The target is a DUF4158 domain-containing protein from the Bacillus cereus group.

Target sequence: MKKNWTEDELLENFILVDIERKLIGNKTGASRLGFTVLLKYFQYEARFPVEKNDIPKTVVEYIAKQLNLSSDLFDQYRWGSEERNYTYHRKQIRDFFSLKSLLIQKESAWNNG

Starting nanobody, numbered sequentially along the chain: QVQLQESGGGLVQSGGSLRLSCAASRNILGAYRMGWYRQAPGNQRELVASIYFDGTIIYVDSVKGRFTISRDIAENTVYLQMNSLNPEDTAVYYCKGSWIGGFGIEKYWGKGTQVTVSS

Backbone model:
């Protein structure tokens, strides 16, 4: 992921929309921020970051602001294949993107409603 | 793989209106986000407006109240209605589409349409 982001680029690529907020759900603290950073990184790169430093600080700060969280909570997010929450969050994100037919169904309901 | 074709650009006097169209070769019902960008000579390409699949609409401050993004599912087309145009709006306007793929968001650009606003 590139290191330098303008305000308009952050808005375009990292704004949180309703379906993403529903996916984040009731997660709190470091898990809420860490999950959301993984989600938005995956949406942008089509892959998960290898390490926390793959995500620029400005991107983490932009996401944290939208969640009303300190960006420092990202440092507390437990990272790695041995972490059950980290593994679960990645699975949750992959499953979300595997359900693209759900997005088509929501669009059809929107048109009918 | 996805084709986006812009149309509706042209020459217009200040205060005038234009409507841009972006016809897509992939069903826009499945699009995560559709958007309009512009690039004036010597400048970087910049966001103008975006519409998300859930109906969320984003405008940059310089076009709020003057421009309206919309889409027509039946025509598989995204529009940008541009009113109260001024010479600073002169640019090539690009359509961008983002679709959910197996591993994330797939992004595609159109070739652009010229908008020229004379004083």
């Amino acid at each position: 992921m590139k290191k330098n982001w303008t305000e308009d680029e952050l808005l375009e690529n990292f704004i949180l929309v309703d379906i993403e907020r529903k996916l984040i759900g009731n997660k709190t603290g470091a898990s809420r921020l860490g999950f959301t950073v993984l989600l938005k990184y995956f949406q942008y790169e089509a892959r998960f970051p290898v390490e926390k430093n793959d995500i620029p600080k400005t991107v983490v700060e932009y996401i944290a602001k939208q969640l009303n969280l300190s960006s420092d909570l990202f440092d507390q997010y437990r990272w790695g294949s041995e972490e059950r929450n980290y593994t679960y969050h990645r699975k949750q994100i992959r499953d979300f993107f595997s359900l693209k037919s759900l997005l088509i169904q929501k669009e059809s309901a929107w048109n009918n409603g | 793989q996805v084709q986006l074709q812009e149309s509706g650009g042209g020459l217009v006097q200040s205060g005038g209106s234009l409507r841009l169209s972006c016809a897509a070769s992939r069903n826009i019902l499945g699009a995560y986000r559709m958007g309009w960008y512009r690039q004036a000579p010597g400048n970087q390409r910049e966001l103008v407006a975006s519409i998300y699949f859930d109906g969320t609409i984003i405008y940059v401050d310089s076009v709020k109240g003057r421009f309206t993004i919309s889409r027509d599912i039946a025509e598989n087309t995204v529009y940008l209605q541009m009113n109260s145009l001024n010479p600073e709006d002169t640019a090539v306007y690009y359509c961008k589409g983002s679709w959910i793929g197996g591993f994330g968001i797939e992004k595609y650009w159109g070739k652009g349409t010229q908008v020229t606003v004379s004083s």

Every structure and effect described here comes from a computed model of the interface, not from measurement.

## Candidate 1

The first mutations are R to K at position 33 (CDR1), F to L at 53 (CDR2) and F to G at 103 (CDR3). Predicted affinity is far higher than for the starting design, which the model cannot place reliably.

Binder K33 hydrogen-bonds to the backbone of target E12, L53 rests against target I104, and G103 grazes target F42 and A46. Removing bulk may let the loops settle, though no single mutation can take the credit. This becomes the parent.

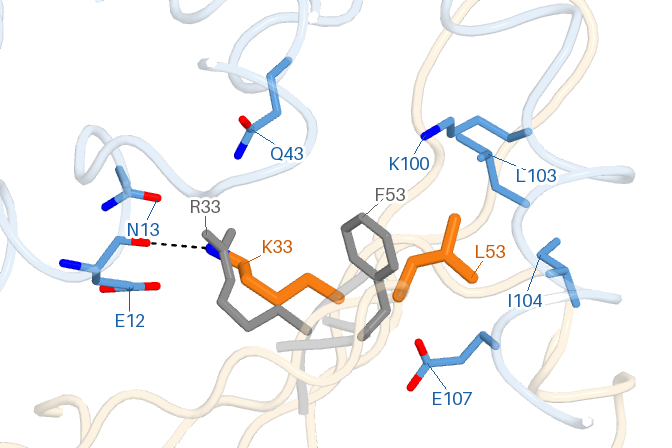
F53L and R33K with target residues including E12 and I104, showing old side chains in gray, new ones in orange and the target in blue. In every panel, a dashed line is a polar contact in that particular model; the description keeps to bonds found in a majority of the models.

## Candidate 2

With Y to L at position 52 (CDR2) and I to L at 105 (CDR3), the modelled interface deteriorates.

Leucine at 52 still touches target V17 but loses tyrosine's contact with I15 and its hydrogen bond to the E12 backbone. Binder L105 keeps target Q43 but loses F97. The pose also shifts, making the cause hard to assign.

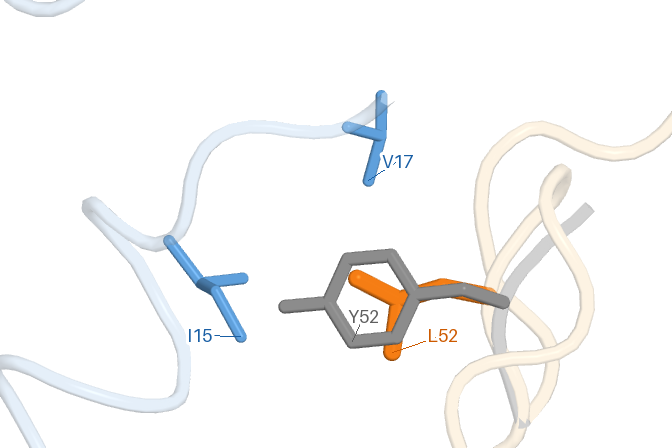
Y52L beside target I15 and V17, with the parent overlaid on the new pose.

## Candidate 3

CDR1 takes L to E at position 29 and Y to H at 32. Predicted affinity is lower.

The parent's Y32 lies against target I19, Q43, F96 and F97 and hydrogen-bonds to E20. In a shifted pose, histidine makes only a hydrogen bond to Q43, and position 29 loses touch with target S108. A smaller, more polar ring probably suits this largely hydrophobic patch less well.

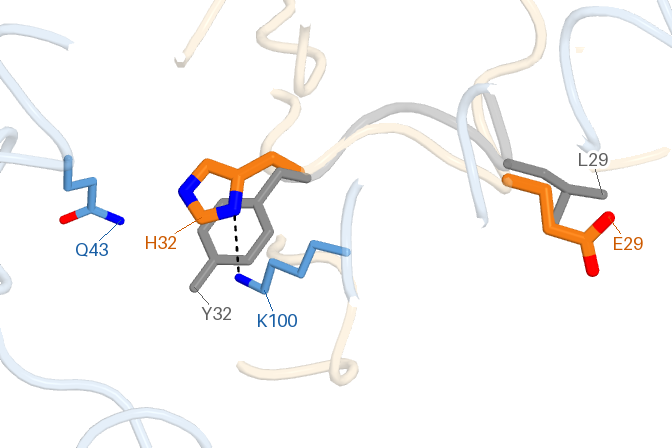
Y32H and L29E with target Q43 and K100, the parent overlaid on the new pose.

## Candidate 4

Changing K to Y at position 33 and G to Y at 55 (CDR2) gives what is expected to be a far weaker binder.

No reliable pose emerges. Losing lysine's hydrogen bond to the target E12 backbone could be responsible, as could a large ring replacing a flexible glycine.

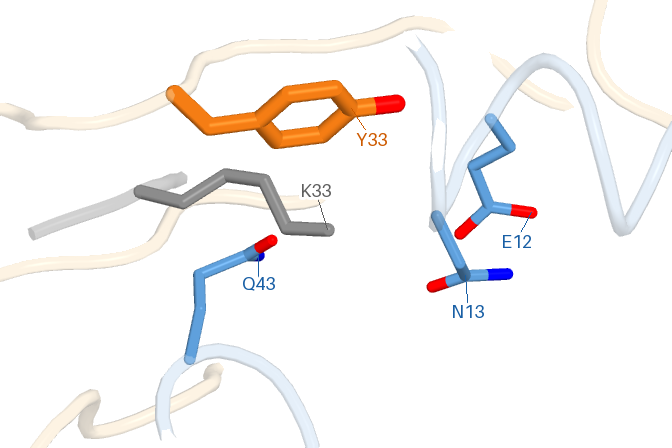
K33Y with target E12, N13 and Q43.

## Candidate 5

Next come Y to D at position 52 and G back to F at 103. The modelled interface deteriorates sharply.

The model cannot settle on a placement. Aspartate would bring charge to hydrophobic target I15 and V17, while phenylalanine might crowd F42 and A46.

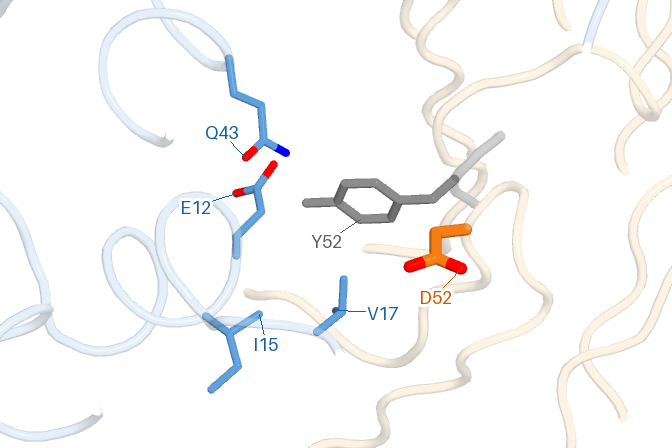
Y52D with target E12, I15, V17 and Q43.

## Candidate 6

This candidate combines Y to K at position 52, I to E at 58 (CDR2) and G to D at 103. Predicted affinity is much lower.

Again there is no dependable pose. In the parent, Y52 and I58 together cover target L11, I15 and V17, a nonpolar strip where charges would plausibly be costly to bury.

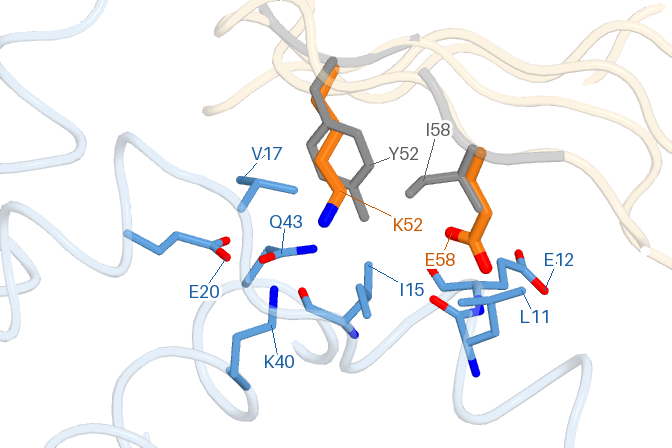
Y52K and I58E near target L11, I15 and V17, overlaid on the parent's pose.

## Candidate 7

Y to K at position 52, G to Y at 55 and I to Q at 105 together make for a much weaker predicted binder.

The complex has no reliable arrangement. Positions 52 and 105 both trade hydrophobic packing for polar groups, a likely cost, though the mutation at 55 may contribute too.

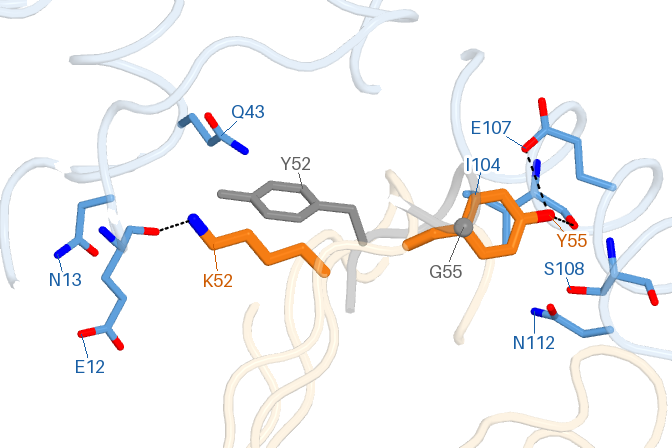
G55Y and Y52K with target residues including E12, Q43 and I104.

## Candidate 8

After L to V at position 29 and Y to W at 32, predicted affinity is about the same.

Tryptophan lies against target V17, I19, E20 and Q43, giving up F96, F97 and the hydrogen bond to E20. V29 makes no lasting contact, while binder I100 picks up target I104. Gains and losses seem to balance, and the parent stays.

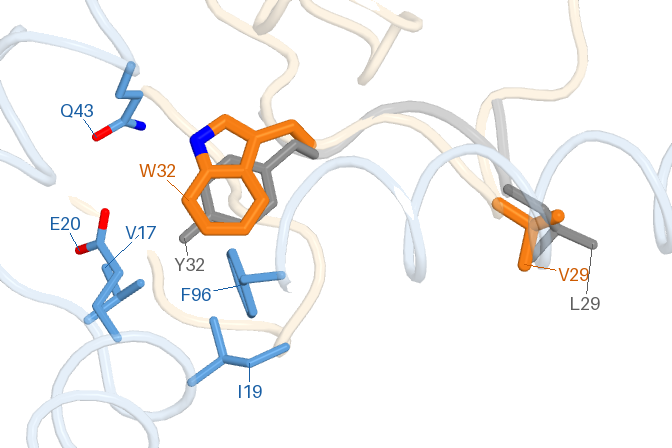
Y32W and L29V with target V17, I19, E20, Q43 and F96, the parent overlaid on the new pose.

## Candidate 9

The mutations are T to S at position 56 (CDR2) and K to R at 107 (CDR3), and the modelled interface deteriorates.

Arginine preserves lysine's hydrogen bond to the backbone of target Y44. Serine, lacking threonine's methyl group, only brushes target V17 and D18, so looser packing on V17 is the likelier cause.

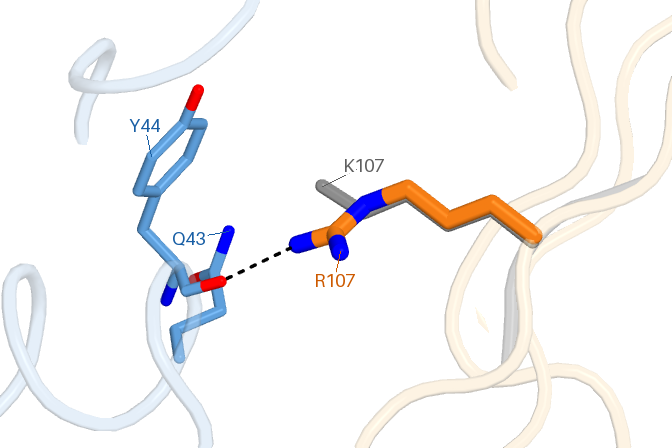
K107R beside target Q43 and Y44, with the parent overlaid on the new pose.

## Candidate 10

Pairing L to I at position 53 with I to L at 105 yields higher predicted affinity.

Binder residue 53 leaves target I104 and lightly touches I19. L105 keeps both Q43 and F97, while binder Y32 loses them. These contacts do not explain the gain, but leucine evidently can fit at 105, which points toward the loss of Y52 in candidate 2. This is the new parent.

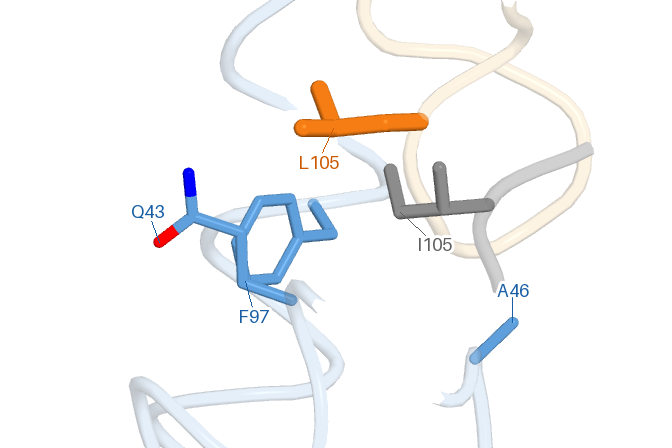
I105L with target Q43, A46 and F97.

## Candidate 11

CDR1 receives R to P at position 26, L to P at 29 and K to L at 33. The result is expected to be a far weaker binder.

L33 cannot make lysine's hydrogen bond to the target E12 backbone, and the prolines may constrain the loop, with P26 still off the target. P29 meets target I104 and binder K96 gains a salt bridge to E12, apparently without compensating.

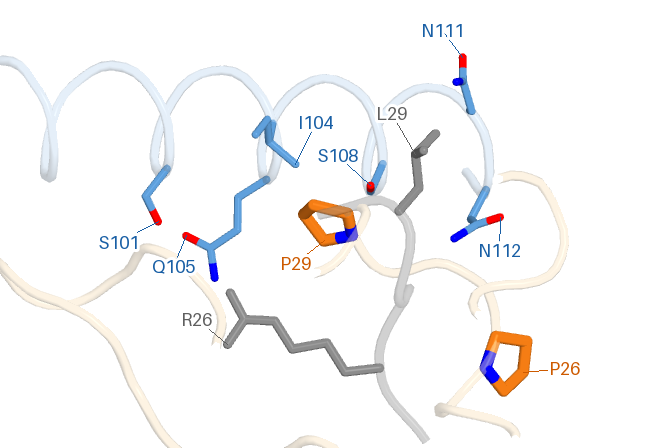
L29P and R26P with target residues including I104, S108 and N111.

## Candidate 12

With G to D at position 30 (CDR1) and S to L at 98 (CDR3), the modelled interface improves.

Where glycine only grazed target I104, D30 sits against L102 and forms a salt bridge with K106. Binder L98 brushes target Q43, binder Y32 regains Q43 and F97, and binder I100 meets target S98. Binder Y52 loses I15 and its E12 hydrogen bond, and D54 its bond to the target D18 backbone. The new charge pair may help outweigh those losses. Both mutations are carried forward.

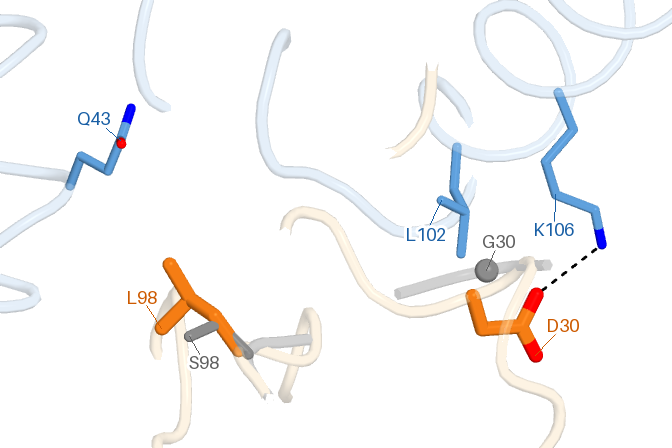
G30D and S98L with target Q43, L102 and K106, the parent overlaid on the new pose.

## Candidate 13

Predicted affinity is lower with L to S at position 29 and I to V at 58.

S29 turns light contact with target L102 and K106 into a hydrogen bond to K106. The shorter V58 keeps target L11 but no longer reaches I15, which may cost more than that bond provides.

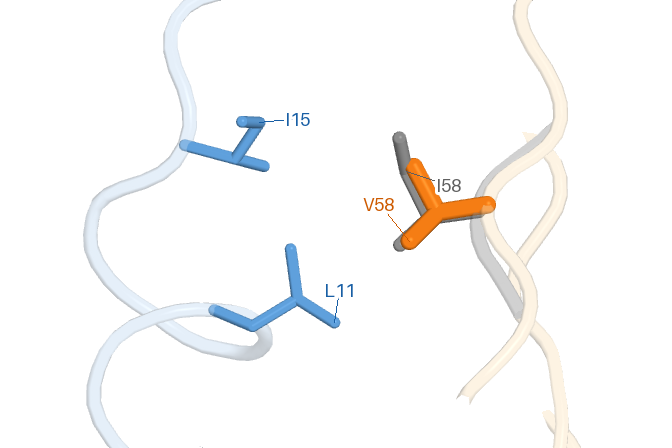
I58V beside target L11 and I15.

## Candidate 14

L to S at position 29, this time with D to S at 30, gives a weaker predicted binder.

Neither serine holds on to the target. The K106 salt bridge and nearby L102 packing disappear, and binder I100 loses target S98. This supports a role for D30, although position 29 changes too.

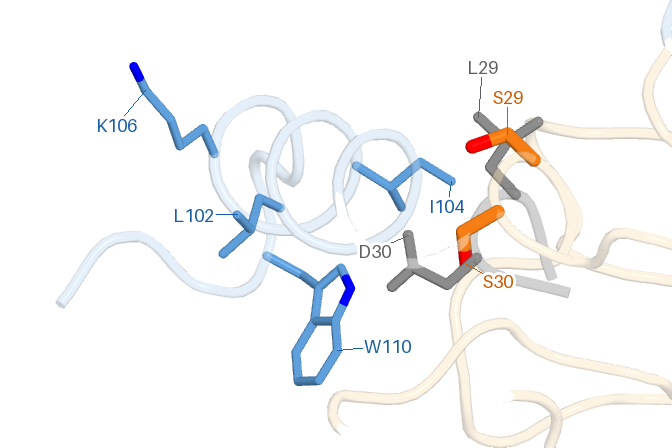
D30S and L29S with target L102, I104, K106 and W110.

## Candidate 15

Here I to V at position 58 accompanies G to L at 104 (CDR3). The modelled interface deteriorates.

Binder L104 adds only a glancing contact with target A46, and V58 again misses I15. That loss, shared with candidate 13, suggests isoleucine's extra carbon matters.

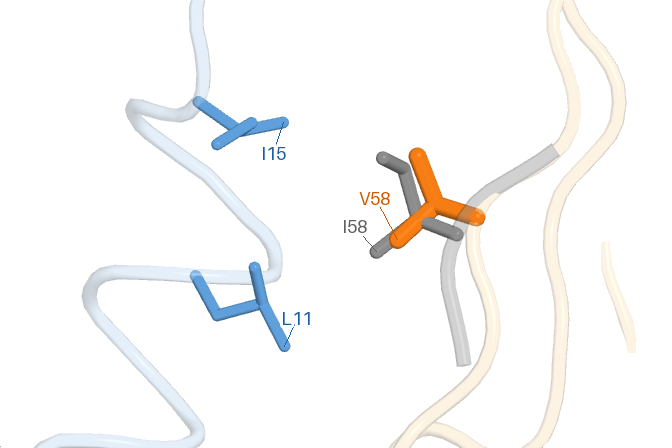
I58V with target L11 and I15.

## Candidate 16

Mutating L to I at position 29 and Y to F at 32 lowers predicted affinity.

I29 merely brushes target K106. Phenylalanine keeps target Q43, F96 and F97 but loses I19 and E20, having no hydroxyl for the hydrogen bond. Since tryptophan was tolerated without that bond, reaching I19 and E20 may matter more than the bond itself.

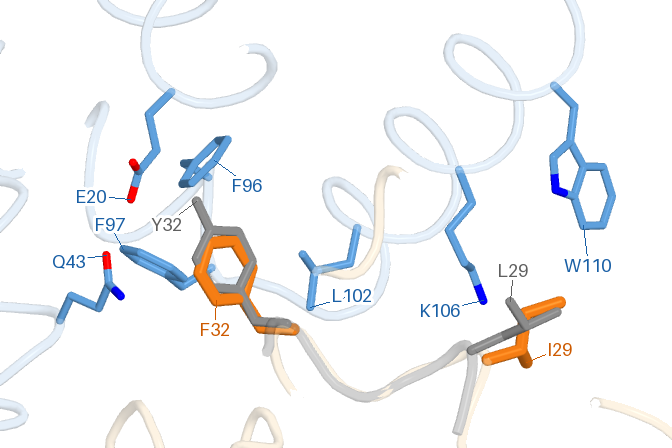
Y32F and L29I with target residues including E20, Q43, F96, F97 and K106.

## What the target wants

The best design is candidate 12, with a confidently modelled interface and far higher predicted affinity than the start. It carries D30, K33, I53, L98, G103 and L105.

Final sequence: QVQLQESGGGLVQSGGSLRLSCAASRNILDAYKMGWYRQAPGNQRELVASIYIDGTIIYVDSVKGRFTISRDIAENTVYLQMNSLNPEDTAVYYCKGLWIGGGGLEKYWGKGTQVTVSS

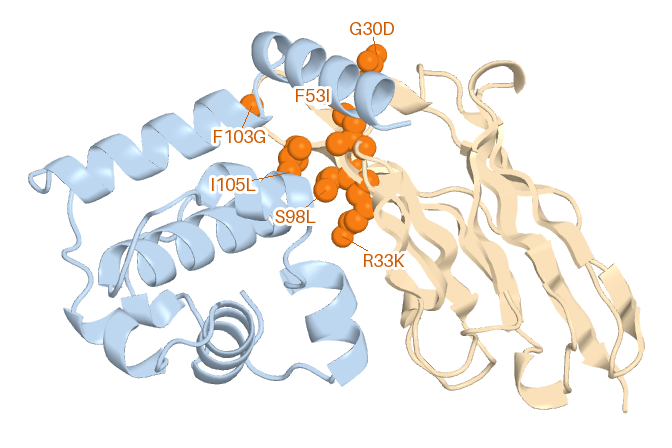
The final complex, with the target pale blue, the binder pale orange and side chains that differ from the start as orange spheres.

The predictions favor hydrophobic cover for target L11, I15 and V17, supplied by binder Y52, T56 and I58. Binder position 32 suits a large aromatic that reaches target I19 and E20, with tyrosine also covering F96 and F97. Binder L105 adds aliphatic packing on target Q43 and F97, as I100 does on L99 and L102.

Polar contacts complete the modelled interface. Binder K33, Y37 and K96 engage target E12, D30 pairs with target K106, and K107 bonds to the backbone of target Y44.

Although mutations were only tried in combination, the predictions argue against charge at binder positions 52 and 58, shorter side chains at 56 and 58, and smaller rings at 32. They also disfavor replacing D30 or K33, or enlarging the glycines at 55 and 103.